# Shaping a minibinder for a helix-turn-helix regulator

An arginine in a surface loop was the most distinctive residue of this site, offering both a positive charge and a long side chain to pack against. It belonged to a helix-turn-helix transcriptional regulator from Mediterraneibacter, the target of a 67-residue, three-helix minibinder. All structures and effects described here came from computer prediction, and none was confirmed by experiment.

Target sequence: MLKCQIGTVIMRGKMKTNEKNRIGENIRNLRREREVKQITLALELQIGRQSVSAYERGVTLPDIYLLIRIADYFDVTLDELTGRER

Starting binder: PSWAQRLIAAGVRLARREGLDRAKLRRLFRRYDAEYRKDYPDSPLSESDVEEGVRVLYRHVAARLAA

Predicted structure:
């Protein structure tokens, strides 16, 4: 659905932080849409108490195994969760 | 093990000893929260955060008891 080409030069030089934050922003948006609190998600995923906040703020990235579990929890694809367009 | 894993395991042990009870799990949750906040005081939970956390804790403990 989304266009796969955006102004490459500007996006590359300007958007590195946004690529890392894209996963965190998507987690936050999905969580809020489902009315799930950060502590609730941390308990559901059985991860560290501050881990969801760290992921949402882009301080760190979930590993691939956790990303799969997050995608399963929200019932979305990894492409939707990561924001990857094909 | 993660903070959540330790809390759930403690909840299972408590429920096996004293029965599955939401108020007892709330006290356990608050104890784990208080211990965490000794080292990380900038991580407060609202009352609604606590009640939601207790709801989720209860569900996980109940599932472990049924397994």
């Amino acid at each position: 659905m989304l266009k796969c080409q955006i102004g490459t030069v500007i996006m590359r030089g300007k958007m590195k932080t946004n690529e890392k934050n894209r996963i965190g922003e998507n987690i936050r948006n999905l969580r809020r849409e489902r009315e799930v609190k950060q502590i609730t998600l941390a308990l559901e995923l059985q991860i560290g108490r501050q881990s969801v906040s760290a992921y949402e703020r882009g301080v760190t990235l979930p590993d691939i195994y956790l990303l799969i579990r997050i995608a399963d929890y929200f019932d979305v694809t990894l492409d939707e969760l990561t924001g990857r367009e094909r | 093990p993660s903070w959540a894993q330790r809390l759930i395991a403690a909840g299972v042990r408590l429920a096996r000893r004293e029965g599955l009870d939401r108020a007892k799990l709330r006290r356990l949750f608050r104890r784990y929260d208080a211990e965490y906040r000794k080292d990380y005081p900038d991580s407060p939970l609202s009352e609604s955060d606590v009640e939601e956390g207790v709801r989720v804790l209860y569900r996980h403990v109940a599932a472990r008891l049924a397994a």

The target presented that arginine, Arg49, along with Lys37, Gln46, Ile47 and Gly48 in loops, and Ile39, Thr40, Ala42, Leu43, Glu44 and Gln50 in helices. In the starting model, the binder's Trp3, Asp33, Tyr36, Arg37, Ser43 and Leu45 gathered around Arg49. The binder's N-terminal end lay along the target's Gln46 and Ile47, and its third helix reached from Lys37 to Glu44. Each mutant was made from the running best and compared with it.

## A23E and P44I

The first mutant, A23E with P44I, was predicted to bind better and became the running best. Neither binder position, in the second helix and the following loop respectively, steadily touched the target before or after. However, the binder's Ser43 gained hydrogen bonds to the target's Arg49 and Gln50, while Trp3 lost its packing on the target's Ile39. Removing the neighbouring proline may have let Ser43 settle differently, though the substitutions were not tested apart.

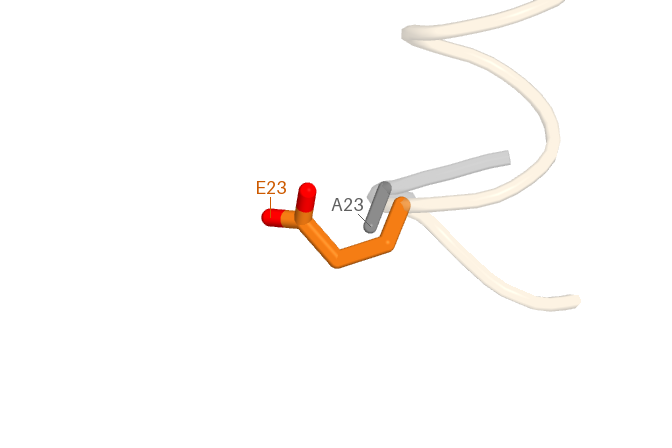
A23E, with no target residue close enough to draw; close-ups show the old side chain in gray, the new in orange and target residues in blue. In every panel, a dashed line is a polar contact in that particular model; the description keeps to bonds found in a majority of the models.

## Q5A and R37S

Together, Q5A and R37S were predicted to be tolerated, and the running best stayed as it was. In the binder's first helix, Gln5 had packed on the target's Gln46; in its second, Arg37 had held a like charge near the target's Arg49. The shorter replacements only grazed these partners. Either both contacts mattered little, or relief from repulsion offset the lost packing.

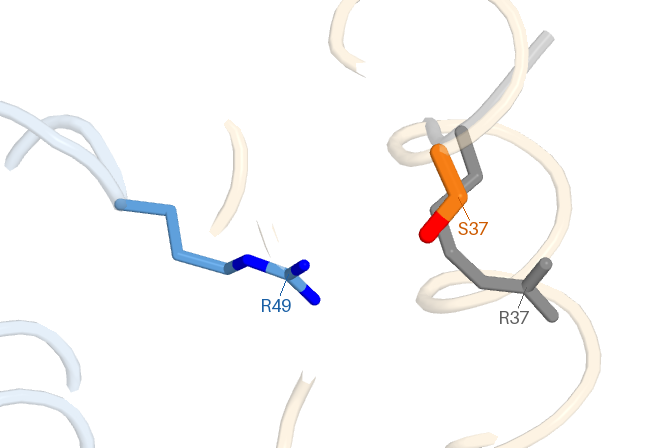
R37S beside the target's Arg49.

## S2V and I8N

With S2V and I8N, predicted affinity decreased sharply. The binder's Ser2, just ahead of the first helix, had hydrogen-bonded to the backbone of the target's Gln46 and packed on Ile47. Valine, lacking a hydroxyl, kept only the packing. Within that helix, Ile8 had rested on Gln46, which asparagine hardly reached. Either loss could have been responsible.

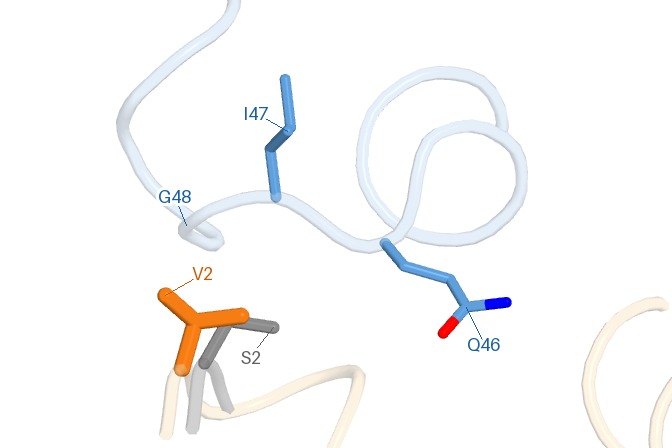
S2V with the target's Gln46, Ile47 and Gly48.

## W3S

W3S alone was predicted to be severely damaging. The binder's Trp3, in the first helix, had packed on the target's Arg49, where a broad aromatic ring suits the flat, charged end of the side chain. Serine only brushed Gly48 and Arg49, and the binder's Ser43 also lost hydrogen bonds to the target's Arg49 and Gln50. The ring probably both covered the arginine and held it in place for other partners.

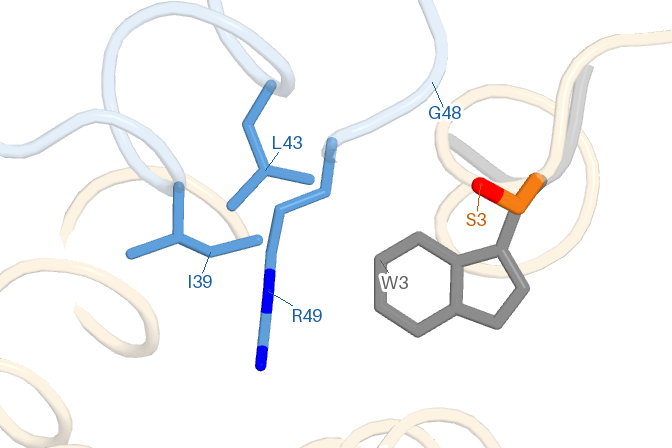
W3S among the target's Ile39, Leu43, Gly48 and Arg49.

## A4Y

The A4Y mutant was a much poorer predicted binder. Tyrosine packed on the target's Leu43 and Gln46, as alanine had, but the binder's Ser2 lost its hold on Gln46 and Ile47, and Trp3 came off the target's Arg49. The large ring apparently wedged the start of the first helix away from a surface that alanine fitted closely.

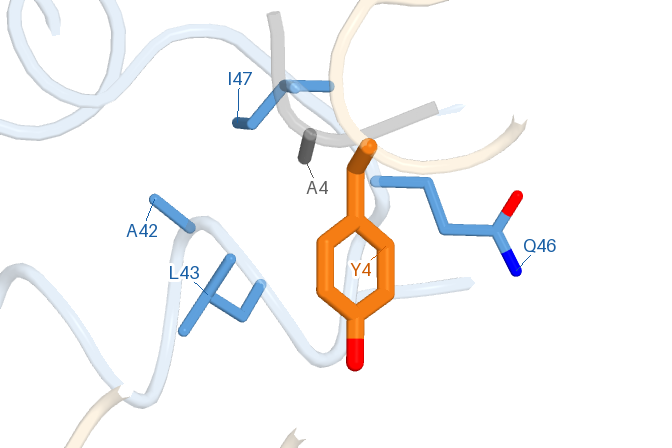
A4Y against the target's Ala42, Leu43, Gln46 and Ile47.

## Q5E and D33S

Combining Q5E with D33S was predicted to impair binding greatly. The binder's Asp33, in the second helix, had formed a salt bridge with the target's Arg49, which neutral serine could not replace, and Glu5 scarcely met the target's Gln46. The binder shifted, and its Trp3 and Ser43 lost contacts with Arg49. Since alanine had been tolerated at position 5, the missing salt bridge was the likelier cause, although the new glutamate could have contributed.

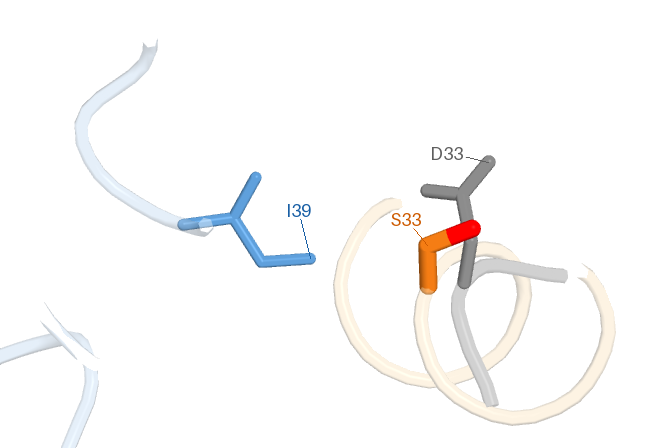
D33S near the target's Ile39, with the old binder laid onto the new pose.

## S2H and L45N

The mutant carrying S2H and L45N was predicted to bind far worse. The binder's Ser2 had engaged the target's Gln46 and Ile47, and Leu45, in the loop before the third helix, had packed on Arg49. No reliable placement emerged for this mutant, so the new contacts could not be read, nor the two effects separated.

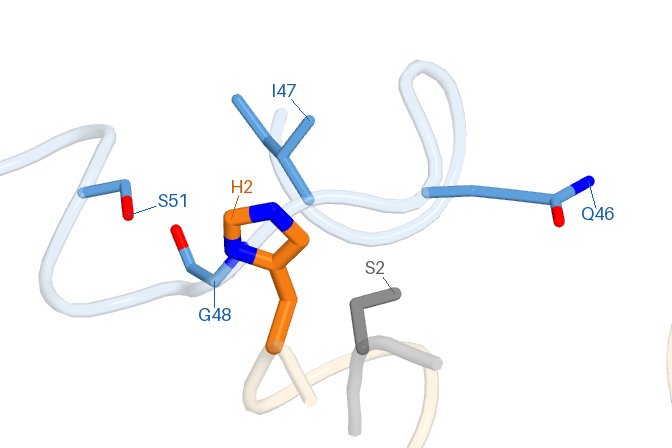
S2H with the target's Gln46, Ile47, Gly48 and Ser51.

## Y40H

Y40H was predicted to be advantageous and was carried forward. Neither tyrosine nor histidine at this binder loop position made steady contact with the target, but the binder's Trp3 regained its packing on the target's Ile39. The effect was presumably indirect, and the contacts did not show how it arose.

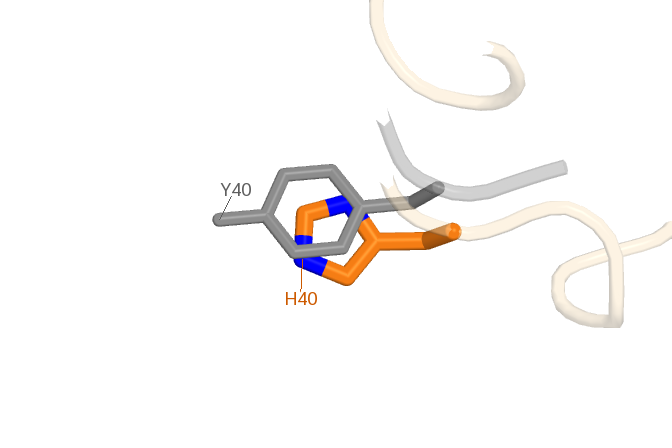
Y40H, with no target residue near enough to be drawn.

## S2M and F29W

Predicted affinity decreased steeply with S2M and F29W. The binder's Met2 still packed on the target's Ile47 but could not make serine's hydrogen bond to the Gln46 backbone. In the second helix, Trp29 packed on the target's Ile39 and Leu43, which phenylalanine had only skimmed. That added hydrophobic contact either failed to compensate or was itself too bulky.

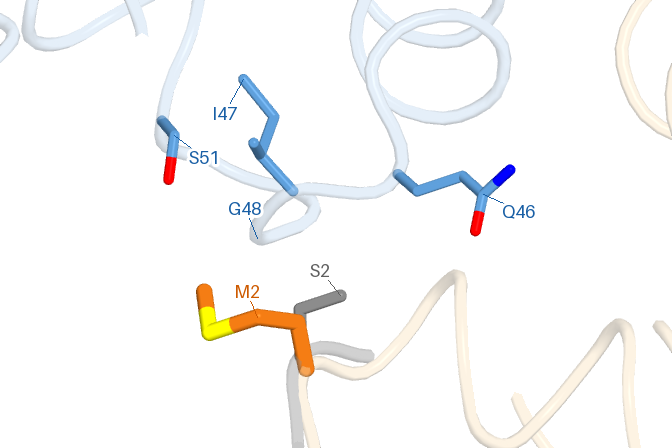
S2M beside the target's Gln46, Ile47, Gly48 and Ser51.

## S2M and L7Q

Pairing S2M with L7Q also gave a far poorer predicted binder. The hydrogen bond to the target's Gln46 backbone was again missing, while the binder's residue 7 stayed at the fringe of the target's Leu43. Every Ser2 replacement had now come with a large predicted loss, suggesting that the small hydroxyl side chain mattered. None was tested alone, however, and a polar Gln7 might have disturbed the binder's own core.

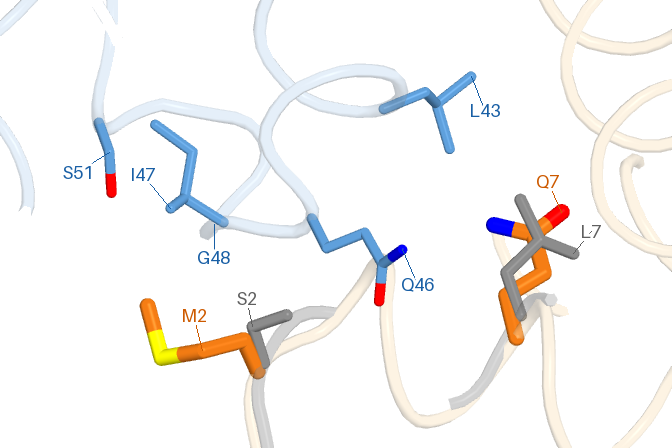
S2M and L7Q with the target's Leu43, Gln46, Ile47, Gly48 and Ser51.

## S43N and R64Q

S43N with R64Q left predicted affinity essentially unchanged, and neither was kept. In the binder's loop, Asn43 preserved serine's backbone and side-chain hydrogen bonds to the target's Arg49. It packed on the target's Gln50 instead of bonding to it, and the binder's Tyr36 took up a hydrogen bond there. In the third helix, Gln64 gave up the hydrogen bond that arginine had made to the target's Gln46, which therefore seemed dispensable.

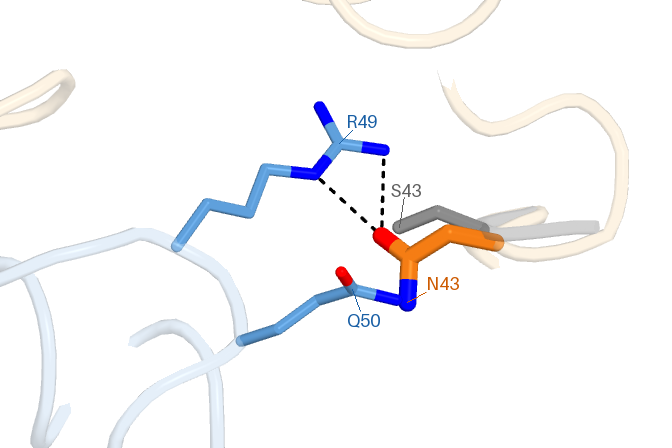
S43N beside the target's Arg49 and Gln50.

## S48D and G53A

S48D and G53A, both in the binder's third helix, were predicted to be tolerated but were not adopted. Aspartate lost serine's hydrogen bond to the target's Lys37 and, despite its complementary charge, formed no salt bridge. Alanine added packing on the target's Ile39. A small loss and a small gain may have cancelled.

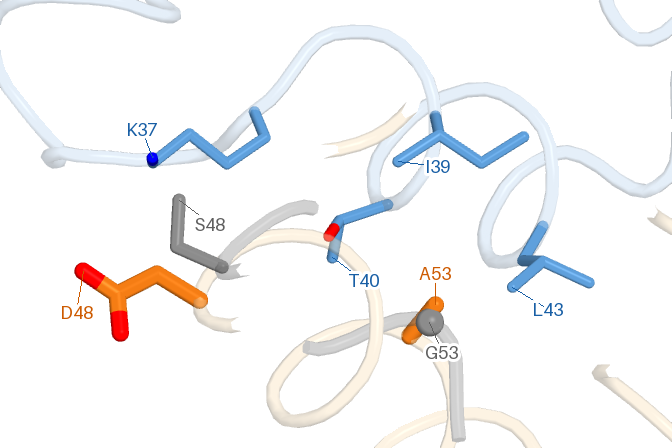
G53A and S48D with the target's Lys37, Ile39, Thr40 and Leu43.

## K38R

K38R was predicted to bind about as well as the running best, which was retained. This position in the binder's second helix had no steady target contact with either side chain, and the charge was conserved.

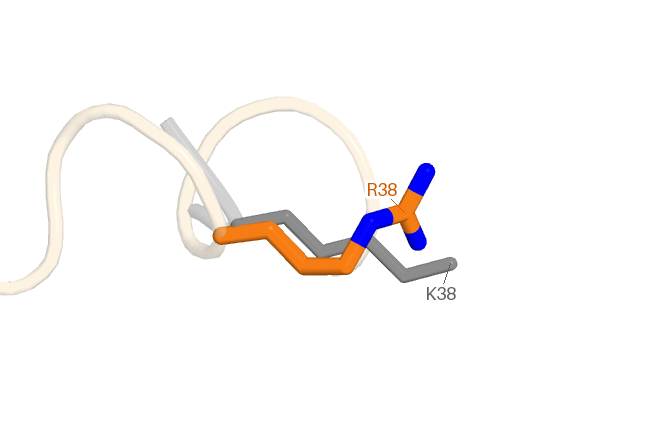
K38R, with no target residue within drawing distance.

## V56N and H60N

The double substitution V56N and H60N was predicted to be highly damaging. In the binder's third helix, Val56 had packed on the target's Thr40, Leu43 and Glu44, and His60 had hydrogen-bonded to Glu44. Asn56 kept the first two contacts and bonded to Glu44 itself, while Asn60 made only glancing contact. Placing an amide against the target's hydrophobic Leu43 may have been costly, as may losing the histidine's reach.

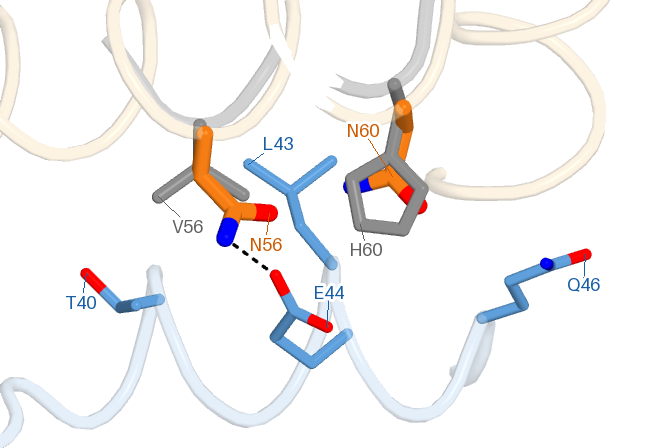
V56N and H60N against the target's Thr40, Leu43, Glu44 and Gln46.

## L45R

On its own, L45R was predicted to impair binding severely. The binder's Leu45 had packed on the target's Ile39 and Arg49, whereas arginine found no steady contact. The binder's Asp33 also lost its salt bridge to Arg49, and Tyr36 left the target's Gln50. A positive side chain probably suited neither the hydrophobic isoleucine nor the like-charged arginine.

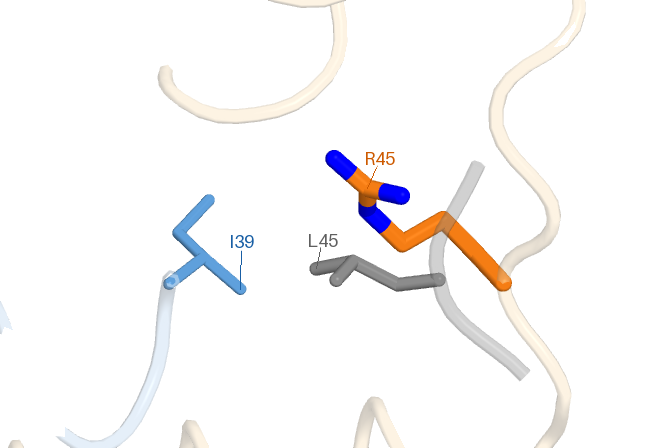
L45R near the target's Ile39, with the old binder superposed on the new pose.

## W3M and L45Q

With W3M and L45Q, the mutant was predicted to bind much worse. Both original binder residues had packed on the target's Ile39 and Arg49; now methionine only grazed Ile39, and glutamine only grazed Lys37. The pose shifted, breaking the binder's Ser2 hydrogen bond and Asp33 salt bridge. The individual effects were unresolved, but the result fitted a need for an aromatic ring at position 3 and a nonpolar side chain at 45.

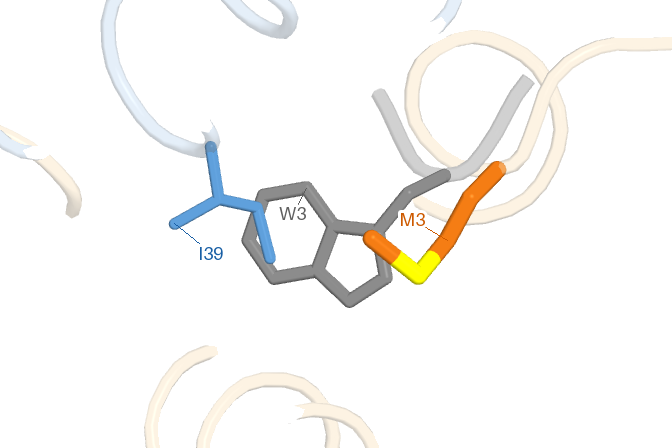
W3M near the target's Ile39, with the old binder overlaid on the new pose.

## Y32K and D42G

Predicted affinity increased with Y32K and D42G, and this mutant became the running best. Neither binder position, in the second helix and following loop, steadily touched the target before or after. Yet the binder's Trp3 added packing on the target's Leu43 and Gly48, and Ala4 gained a backbone-to-backbone hydrogen bond with the target's Ile47. The binder's Gln5, Ser43 and Glu52 each gave up a contact. The first helix seemed to seat more closely, though neither substitution could be credited alone.

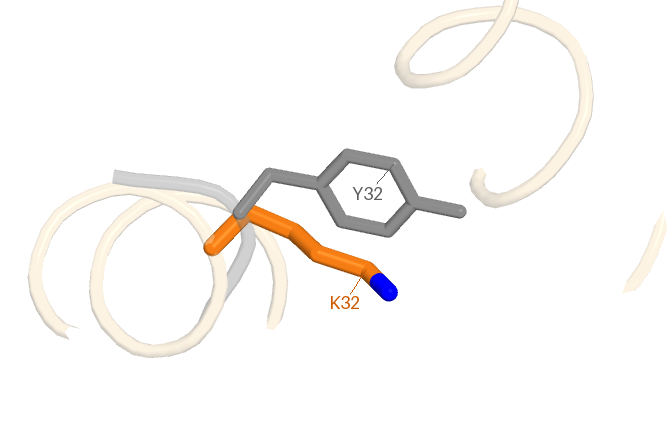
Y32K, with no target residue close enough to appear.

## The final design

That last mutant was the best overall, a far better predicted binder than the start, with a confidently modelled interface. It carried A23E, Y32K, Y40H, D42G and P44I, none of which steadily contacted the target.

Final binder: PSWAQRLIAAGVRLARREGLDREKLRRLFRRKDAEYRKDHPGSILSESDVEEGVRVLYRHVAARLAA

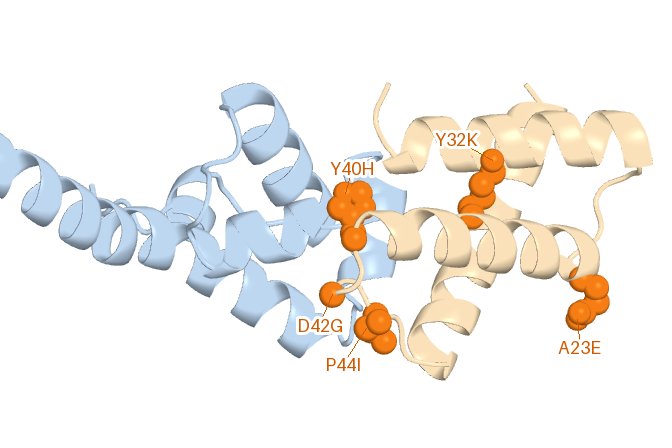
The final complex, with the target pale blue, the binder pale orange and the side chains that differ from the start as orange spheres.

## What this target wants from a binder

The predictions favored surrounding the target's Arg49 with complementary binder residues: a large aromatic at position 3 and a hydrophobic side chain at 45, both also covering the target's Ile39, plus a small polar residue at 43 and probably an acid at 33. Along the target's Leu43, Gln46 and Ile47, they favored a small residue at binder position 4 and, on evidence from paired substitutions, serine at 2.

The binder's third helix seemed best served by a nonpolar residue at 56, against the target's Leu43, and histidine at 60, bonding to Glu44. Salt bridges from the binder's Asp49 to the target's Lys37 and from Arg59 to the target's Glu44 were present in both the starting and final models but went untested.

The predictions argued against shrinking the binder's Trp3, adding bulk at 4, or placing a charged or polar side chain at 45. They favored keeping those direct contacts and varying positions just off the interface, especially in the binder's second helix and following loop, where all the predicted gains arose.